Scientist: The target is the ribonuclease P protein component from the Terrabacteria group.

Target sequence: MRRVVKREHRILKNEQFQNIIKNGKLTKTPLCYGYFAPNELETLRVGVAVSKKIGNAVTRNKIKRQIKAIVRPYIKTHTGDFIIVAKKEINNSSFGDLVDAIAKIFDSNGD

Starting nanobody: EVQLVESGGGLVQAGGSLRLSCAASGRTSSVNSYGWFRQAPGKERTFVARIIVDVDETYYADSVKGRFTISRDNAKNTVYLQMNSLKPEDTAIYYCAADEVSRGGYRKYYWGQGTQVTVSS

A model of the two together, with the target as the first chain:
């Protein structure tokens, strides 16, 4: 009988976000900031922050879903804690541009 | 390269309010975020609030959430901490901090001199 273990790949916004943002390595891209800190879990955990100044709840939730979809393939190849902070420029960018920006964040961290 | 000067501290009764200011000067265009930290007597410096430049995303310690508000006036290069419903536990030296990214993505922090906040019961 196989045991299914549920895994959490999401970081809550509270003190976990702040600790990573305070101490983490920062990668700047045109569309988002990436903060990285190693963790002892040997898994990938990702938090996504989208300021209320970027848009209404519908727009912010769309951006969060896009970022989470782009990050999902990295679960197999990366470990550590990442916070992705959206910039307002996302509103006028293509999905492909966002893919490229997030790839820059993961290219030198967590692998 | 970045200088930070705090002001607005003082003595206040529990339940009262204070507004701290942090005047930033120097190469402020390179700052990624501003924050407030505090150090109570005999304790380590702890996080209070942070605001990320350009996006205005804010973060708070659980102990101050709902009572304290961090904000920026970009035109004045000034960061504020509005502290409401103050408690004796908020008594500390409050420090303003700023960070910039250096080579390799690592962070360099600048700190102010601190301003004393004392909350009497």
């Amino acid at each position: 009988m196989r045991r299914v273990v549920k895994r959490e790949h999401r970081i809550l916004k509270n003190e976990q976000f702040q600790n990573i943002i305070k101490n983490g390595k920062l990668t700047k891209t045109p569309l988002c900031y990436g903060y990285f800190a190693p963790n002892e879990l040997e898994t990938l955990r990702v938090g996504v922050a989208v300021s209320k100044k970027i848009g209404n709840a519908v727009t912010r939730n769309k951006i969060k879903r896009q970022i989470k979809a782009i990050v999902r393939p990295y679960i197999k190849t990366h470990t550590g804690d990442f916070i992705i902070v959206a910039k307002k420029e996302i509103n006028n960018s293509s999905f492909g541009d966002l893919v490229d920006a997030i790839a820059k964040i993961f290219d030198s961290n967590g692998d | 390269e970045v200088q930070l000067v705090e002001s607005g501290g003082g003595l206040v009764q529990a339940g009262g309010s204070l507004r701290l200011s942090c005047a930033a000067s120097g190469r402020t265009s390179s700052v990624n975020s501003y924050g407030w930290f505090r150090q109570a007597p005999g304790k380590e410096r702890t996080f209070v609030a942070r605001i990320i430049v350009d996006v205005d995303e804010t973060y708070y310690a659980d102990s101050v959430k709902g009572r304290f508000t961090i904000s920026r006036d970009n035109a004045k290069n000034t960061v504020y901490l509005q502290m409401n419903s103050l408690k004796p536990e908020d008594t500390a030296i409050y420090y303003c901090a700023a960070d910039e990214v250096s080579r390799g993505g690592y962070r360099k922090y600048y700190w102010g001199q601190g301003t004393q906040v004392t909350v009497s019961s």

Colleague: Every structure here is computed, and every verdict on binding comes from a predicted interface score rather than a measurement.

Scientist: Numbering each chain sequentially, the first mutant is Tyr106Asp in the binder's CDR3, where the tyrosine only grazes target Lys25. What happens?

Colleague: It is about level with the parent by the score, so the starting design stays. The aspartate also just brushes Lys25, probably too marginally for the opposite charges to matter.

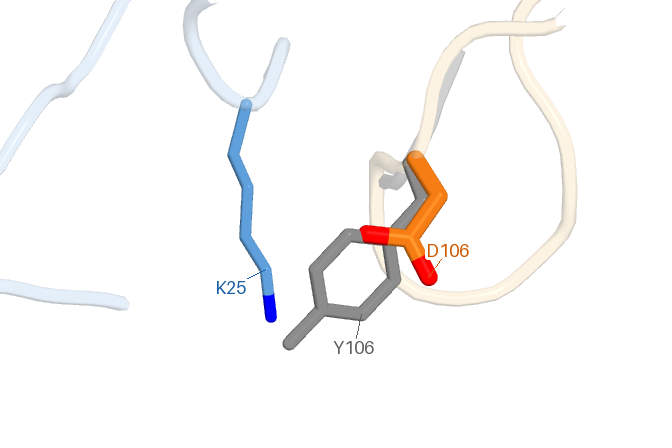
Tyr106Asp beside target Lys25, with the old side chain gray, the new one orange and the target blue. The close-ups each come from a single predicted structure, whose polar contacts are dashed; only those that persist from model to model count as bonds in the text.

Scientist: Nearby, binder Gly104 also makes glancing contact with target Lys25. What about Gly104Pro?

Colleague: It is predicted to destabilize the complex greatly, and no reliable pose emerges. With so little contact to lose, the likely cause is that proline forbids a loop shape that glycine allows.

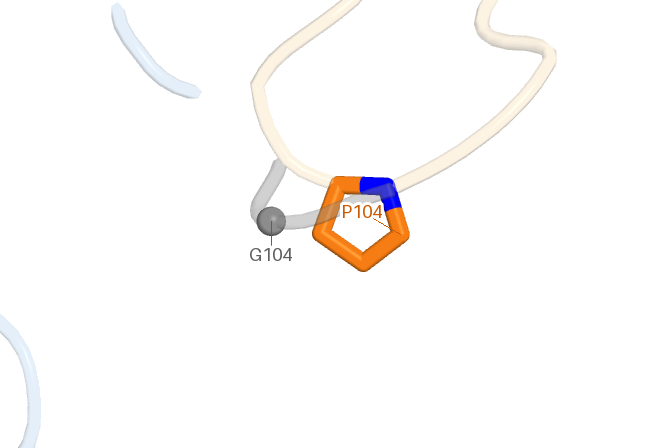
The binder's Gly104Pro substitution, with no target residue near enough to draw.

Scientist: Val101 in CDR3 rests against target Leu26. How does Val101Lys fare?

Colleague: It underperforms badly in silico and cannot be placed with confidence. Lysine presumably spoils a hydrophobic contact while bringing positive charge to a lysine-rich strand of the target.

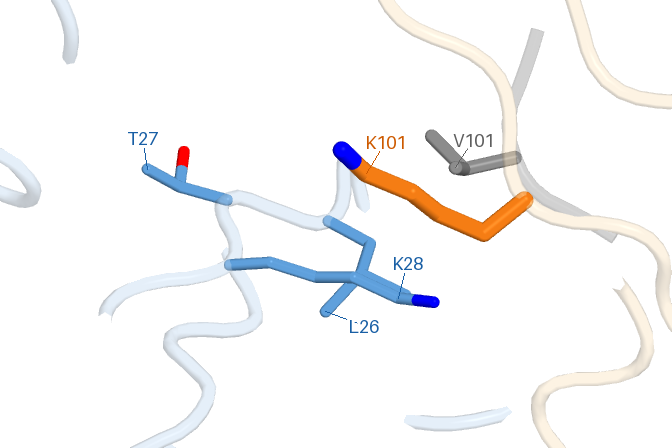
Val101Lys overlaid on the parent's pose, with target Leu26, Thr27 and Lys28.

Scientist: And Arg103Ser? That CDR3 arginine has no consistent contact with the target.

Colleague: This mutant is superior by the score and becomes the parent. Serine has no lasting contact either, so the contacts don't explain the gain. Shedding a positive charge near this basic surface may help.

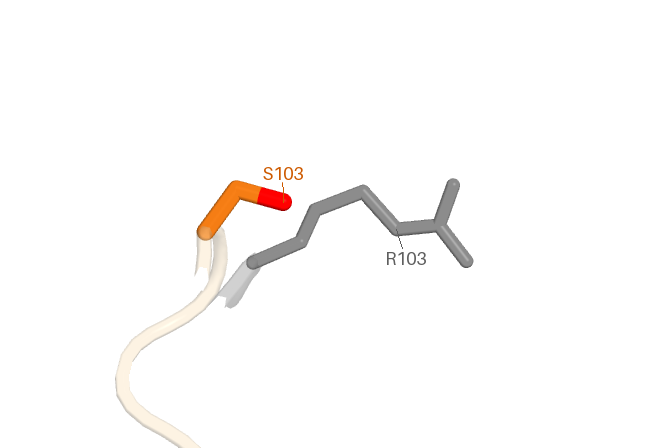
The binder's Arg103Ser substitution, with no target residue in drawing range.

Scientist: Next, Gly104Val comes with Gly105Leu. Binder Gly104 skims target Lys25, while Gly105 forms a backbone-to-backbone hydrogen bond with target Leu26.

Colleague: The pair is computed to be highly unfavorable, leaving no trustworthy pose. Added bulk may keep CDR3 from lying against the target strand, though this mutant cannot separate the two effects.

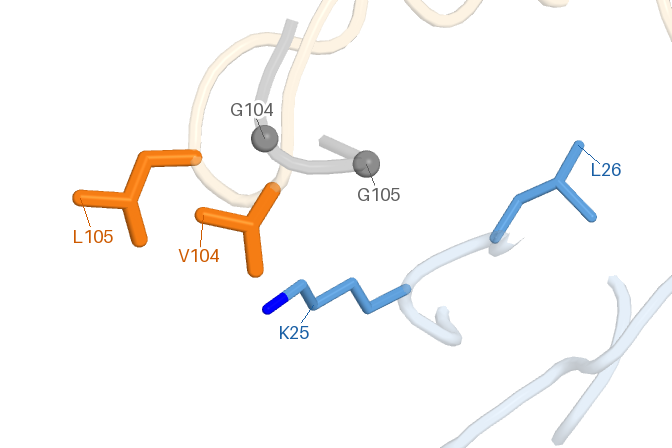
Gly104Val and Gly105Leu overlaid on the parent's pose, with target Lys25 and Leu26.

Scientist: In CDR2, Arg50 hydrogen-bonds to target Gln18 and leans on Lys22, and Asp54 hydrogen-bonds to target Tyr33. What do Arg50Leu and Asp54Val do together?

Colleague: They are inferior to the parent by the score. Leu50 meets target Ile21, Val54 meets target Tyr33 and Lys87, and binder Phe47 picks up target Lys22. But both hydrogen bonds go, as does one from binder Tyr60's backbone to target Asn14. Binder Val55 and Glu57 also lose target Lys87 and Ala49, respectively. The new packing apparently fails to repay those losses.

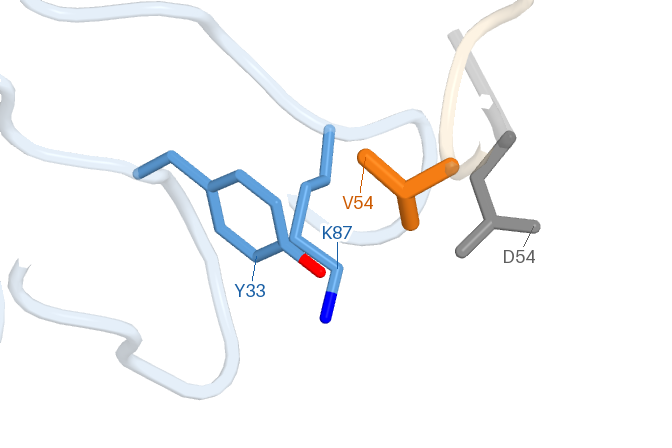
Asp54Val with target Tyr33 and Lys87.

Scientist: Binder Val55 lies against target Lys87, and its backbone hydrogen-bonds to target Ser51. What does Val55Asp give?

Colleague: A large predicted destabilization, with no dependable pose. Aspartate might seem to suit a neighboring lysine, but this spot probably needs nonpolar packing, and removing water from a carboxylate is costly.

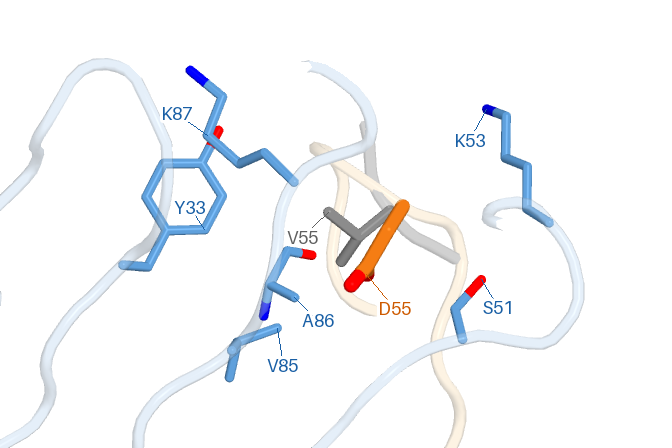
Val55Asp overlaid on the parent's pose, with target residues including Tyr33, Ser51, Val85 and Lys87.

Scientist: Ile52, also in CDR2, touches Ile21 on the target's helix. How about Ile52Phe?

Colleague: It is far inferior by the score, and its placement is uncertain. Both side chains are hydrophobic, so the rigid ring may simply be too large for the space.

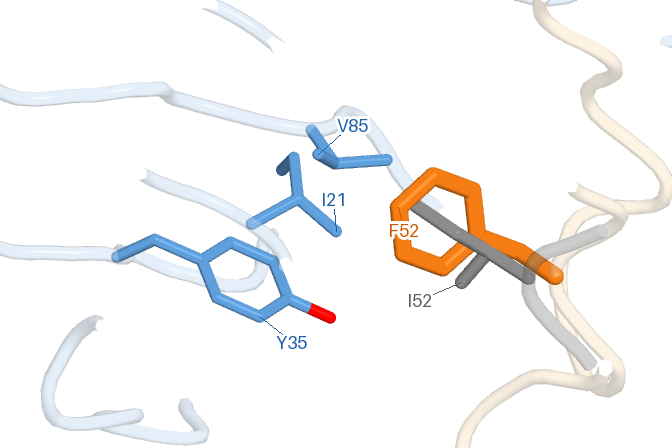
Ile52Phe with target Ile21, Tyr35 and Val85.

Scientist: What about Gly105Leu alone, at the binder glycine whose backbone pairs with target Leu26?

Colleague: It underperforms severely in silico, yielding no credible pose. This substitution is therefore damaging even without Gly104Val, perhaps because a side chain obstructs the close approach of the backbones.

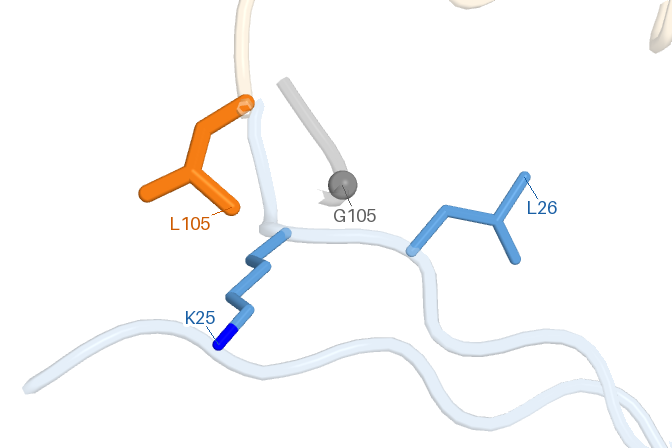
Gly105Leu with target Lys25 and Leu26.

Scientist: Now take Arg107Asp with Tyr109Ala in CDR3. Arg107 hydrogen-bonds to the backbone of target Ile21 and Gly24 and lies against Tyr35. Binder Tyr109 rests on target Lys22 and bonds to its backbone.

Colleague: Together they are predicted to destabilize the complex sharply, and no clear binding mode remains. Both original side chains can donate hydrogen bonds to carbonyls around the end of the target helix. Neither replacement can, which may explain the combined loss.

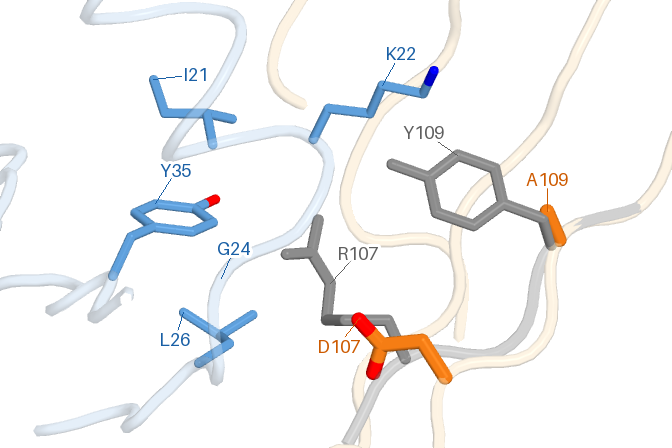
Arg107Asp and Tyr109Ala overlaid on the parent's pose, with target Ile21, Lys22, Gly24, Leu26 and Tyr35.

Scientist: Tyr59 in CDR2 sits against target Phe17 and Ile21. How does Tyr59Arg compare?

Colleague: It is computed to be very unfavorable, with no convincing pose. A long, flexible cation is probably a poor substitute for a ring on this partly hydrophobic face of the helix.

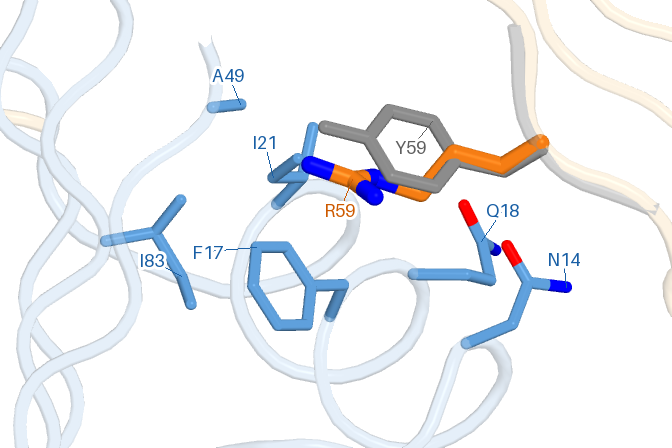
Tyr59Arg overlaid on the parent's pose, with target residues including Phe17, Gln18 and Ile21.

Scientist: Back at binder Gly105 and its backbone bond to target Leu26, what does Gly105Asp do?

Colleague: By the score it is much inferior, and the binder finds no reliable position. Any attraction to target Lys25 fails to rescue it. Since leucine fares similarly, the position seems to need glycine's small size or backbone freedom.

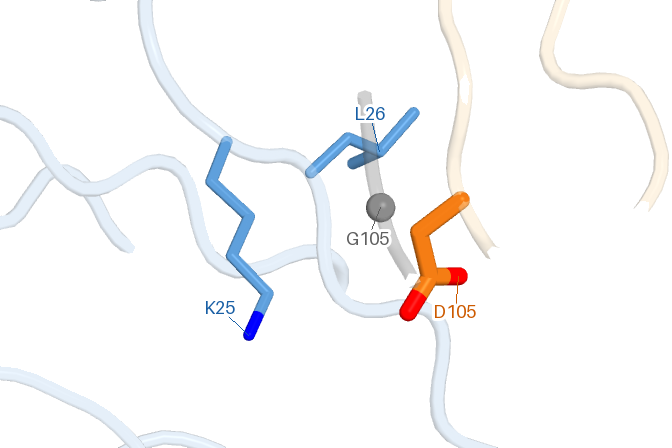
Gly105Asp with target Lys25 and Leu26.

Scientist: In CDR1, Asn32 touches target Leu26 and hydrogen-bonds to Lys28. What is the result for Asn32Glu?

Colleague: The mutant underperforms by a wide margin in silico, without a well-defined pose. A salt bridge to Lys28 looks plausible on paper, but the longer, charged side chain may not fit beside Leu26.

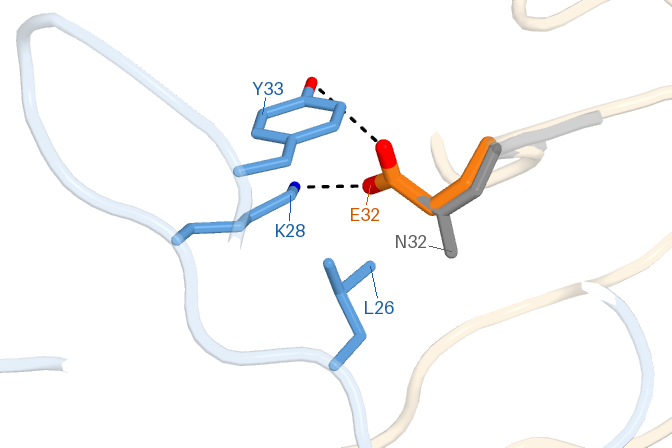
Asn32Glu with target Leu26, Lys28 and Tyr33.

Scientist: And Gly104Glu, at the binder glycine that just reaches target Lys25?

Colleague: It is computed to be unfavorable, though less so than proline was. Glutamate still only grazes Lys25. Both results suggest that this glycine serves the loop's shape.

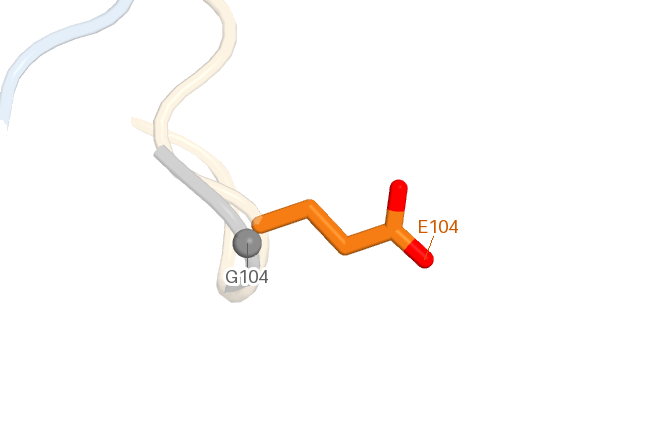
The binder's Gly104Glu substitution, with no target residue close enough to show.

Scientist: Arg107Val changes only the binder arginine that engages target Ile21, Gly24 and Tyr35. What follows?

Colleague: Strong destabilization is predicted, and the pose is unresolved. Losing Arg107 is thus costly even with Tyr109 intact, probably because valine has neither its reach nor its hydrogen-bond donors.

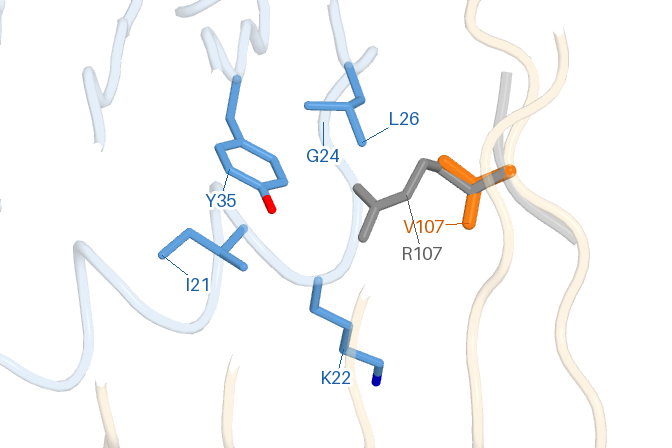
Arg107Val overlaid on the parent's pose, with target Ile21, Lys22, Gly24, Leu26 and Tyr35.

Scientist: What about Asn32Pro, at the binder's contact with target Leu26 and Lys28?

Colleague: It is far inferior by the score, with no secure placement. Proline has no side-chain group to bond with Lys28 and may distort CDR1. Taken with glutamate, it suggests that a short, neutral, polar residue suits this position.

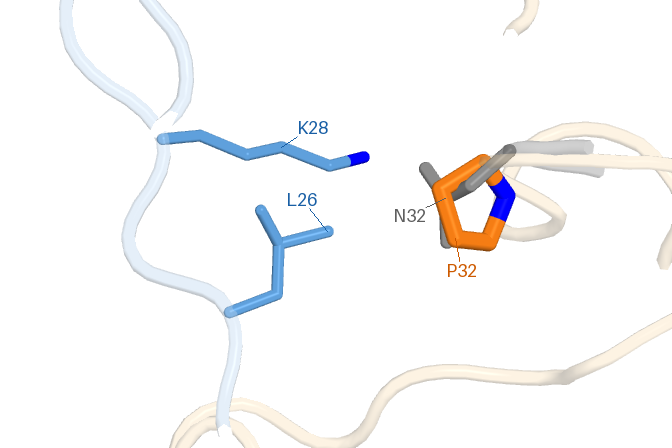
Asn32Pro with target Leu26 and Lys28.

Scientist: Next is Tyr59His with Tyr106Asp. In the parent, binder Tyr59 contacts target Phe17 and Ile21, while Tyr106 has no persistent partner.

Colleague: This mutant outperforms the parent in silico, and both substitutions are carried forward alongside Ser103. His59 rests on target Gln18 and hydrogen-bonds to it, while Asp106 brushes target Lys25.

Other contacts shift too. Binder Arg50 moves its packing from target Lys22 to Ile21, binder Asp54 gains a salt bridge with target Lys28, and binder Glu57 meets target Val85. Binder Asn32 and Ile52 lose their packing against target Leu26 and Ile21, respectively.

Unlike arginine, histidine keeps a compact ring while offering a hydrogen bond, which may suit the helix. Tyr106Asp alone was neutral in the starting design, but Tyr59His is never isolated, so the gain belongs to the pair.

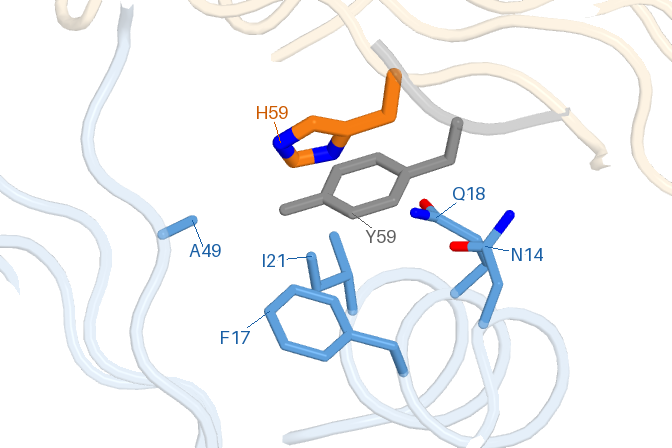
Tyr59His with target Asn14, Phe17, Gln18, Ile21 and Ala49.

Scientist: In this parent, binder Val55 rests on target Tyr33. What does Val55Leu do?

Colleague: It is predicted to stabilize the complex and is kept. Leucine touches both Tyr33 and Lys87 on the target. Binder Asp56 trades packing against target Lys53 for a backbone hydrogen bond to it, and binder Glu57 loses its packing against target Ser51. The longer side chain probably fills the space better while staying nonpolar, as aspartate does not.

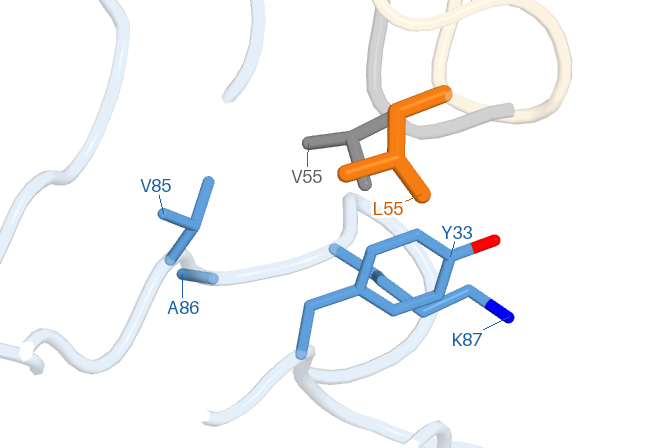
Val55Leu with target Tyr33, Val85, Ala86 and Lys87.

Scientist: Which design is best overall?

Colleague: That one, carrying Val55Leu, Tyr59His, Arg103Ser and Tyr106Asp. It is far superior to the start by the score, and its interface is predicted with confidence.

Final sequence: EVQLVESGGGLVQAGGSLRLSCAASGRTSSVNSYGWFRQAPGKERTFVARIIVDLDETHYADSVKGRFTISRDNAKNTVYLQMNSLKPEDTAIYYCAADEVSSGGDRKYYWGQGTQVTVSS

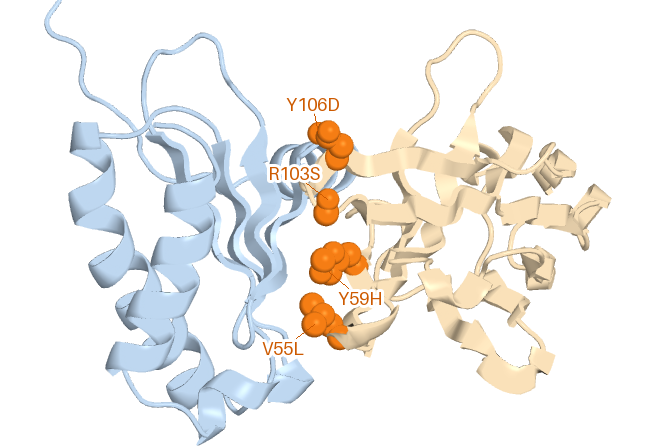
The final complex, with the target pale blue, the binder pale orange and the changed side chains as orange spheres.

Scientist: So what does this target want from a binder?

Colleague: The predictions favor a CDR3 that grips the target's backbone. Binder Gly105 pairs with target Leu26, binder Arg107 bonds to target Ile21 and Gly24, and binder Tyr109 bonds to target Lys22. A flexible Gly104 and a nonpolar Val101 appear to support that arrangement.

In CDR2, they favor aliphatic side chains against target Tyr33, with isoleucine at 52 and leucine at 55, surrounded by polar partners. Binder Arg50 and His59 bond to target Gln18, binder Asp54 to target Tyr33, and binder Glu57 to target Ser51. The framework covers the helix, with Phe37 and Trp111 on target Lys22, Phe47 on target Gln18, and Tyr60 and Asp62 bonding to target Asn14.

The predictions disfavor replacing binder Gly104, Gly105 or Arg107, putting a ring at 52, or making 50 and 54 hydrophobic together. They also disfavor glutamate or proline at 32, even though Asn32 is not among the final contacts. Charge matching alone is a poor guide to this lysine-rich surface. Lysine at 101 and arginine at 59 are computed to be unfavorable, but so are acidic residues at 32, 55, 104 and 105. The predictions favor a more negative binder at loosely engaged positions such as 103 and 106, with shape and hydrogen bonding taking priority where the surfaces meet.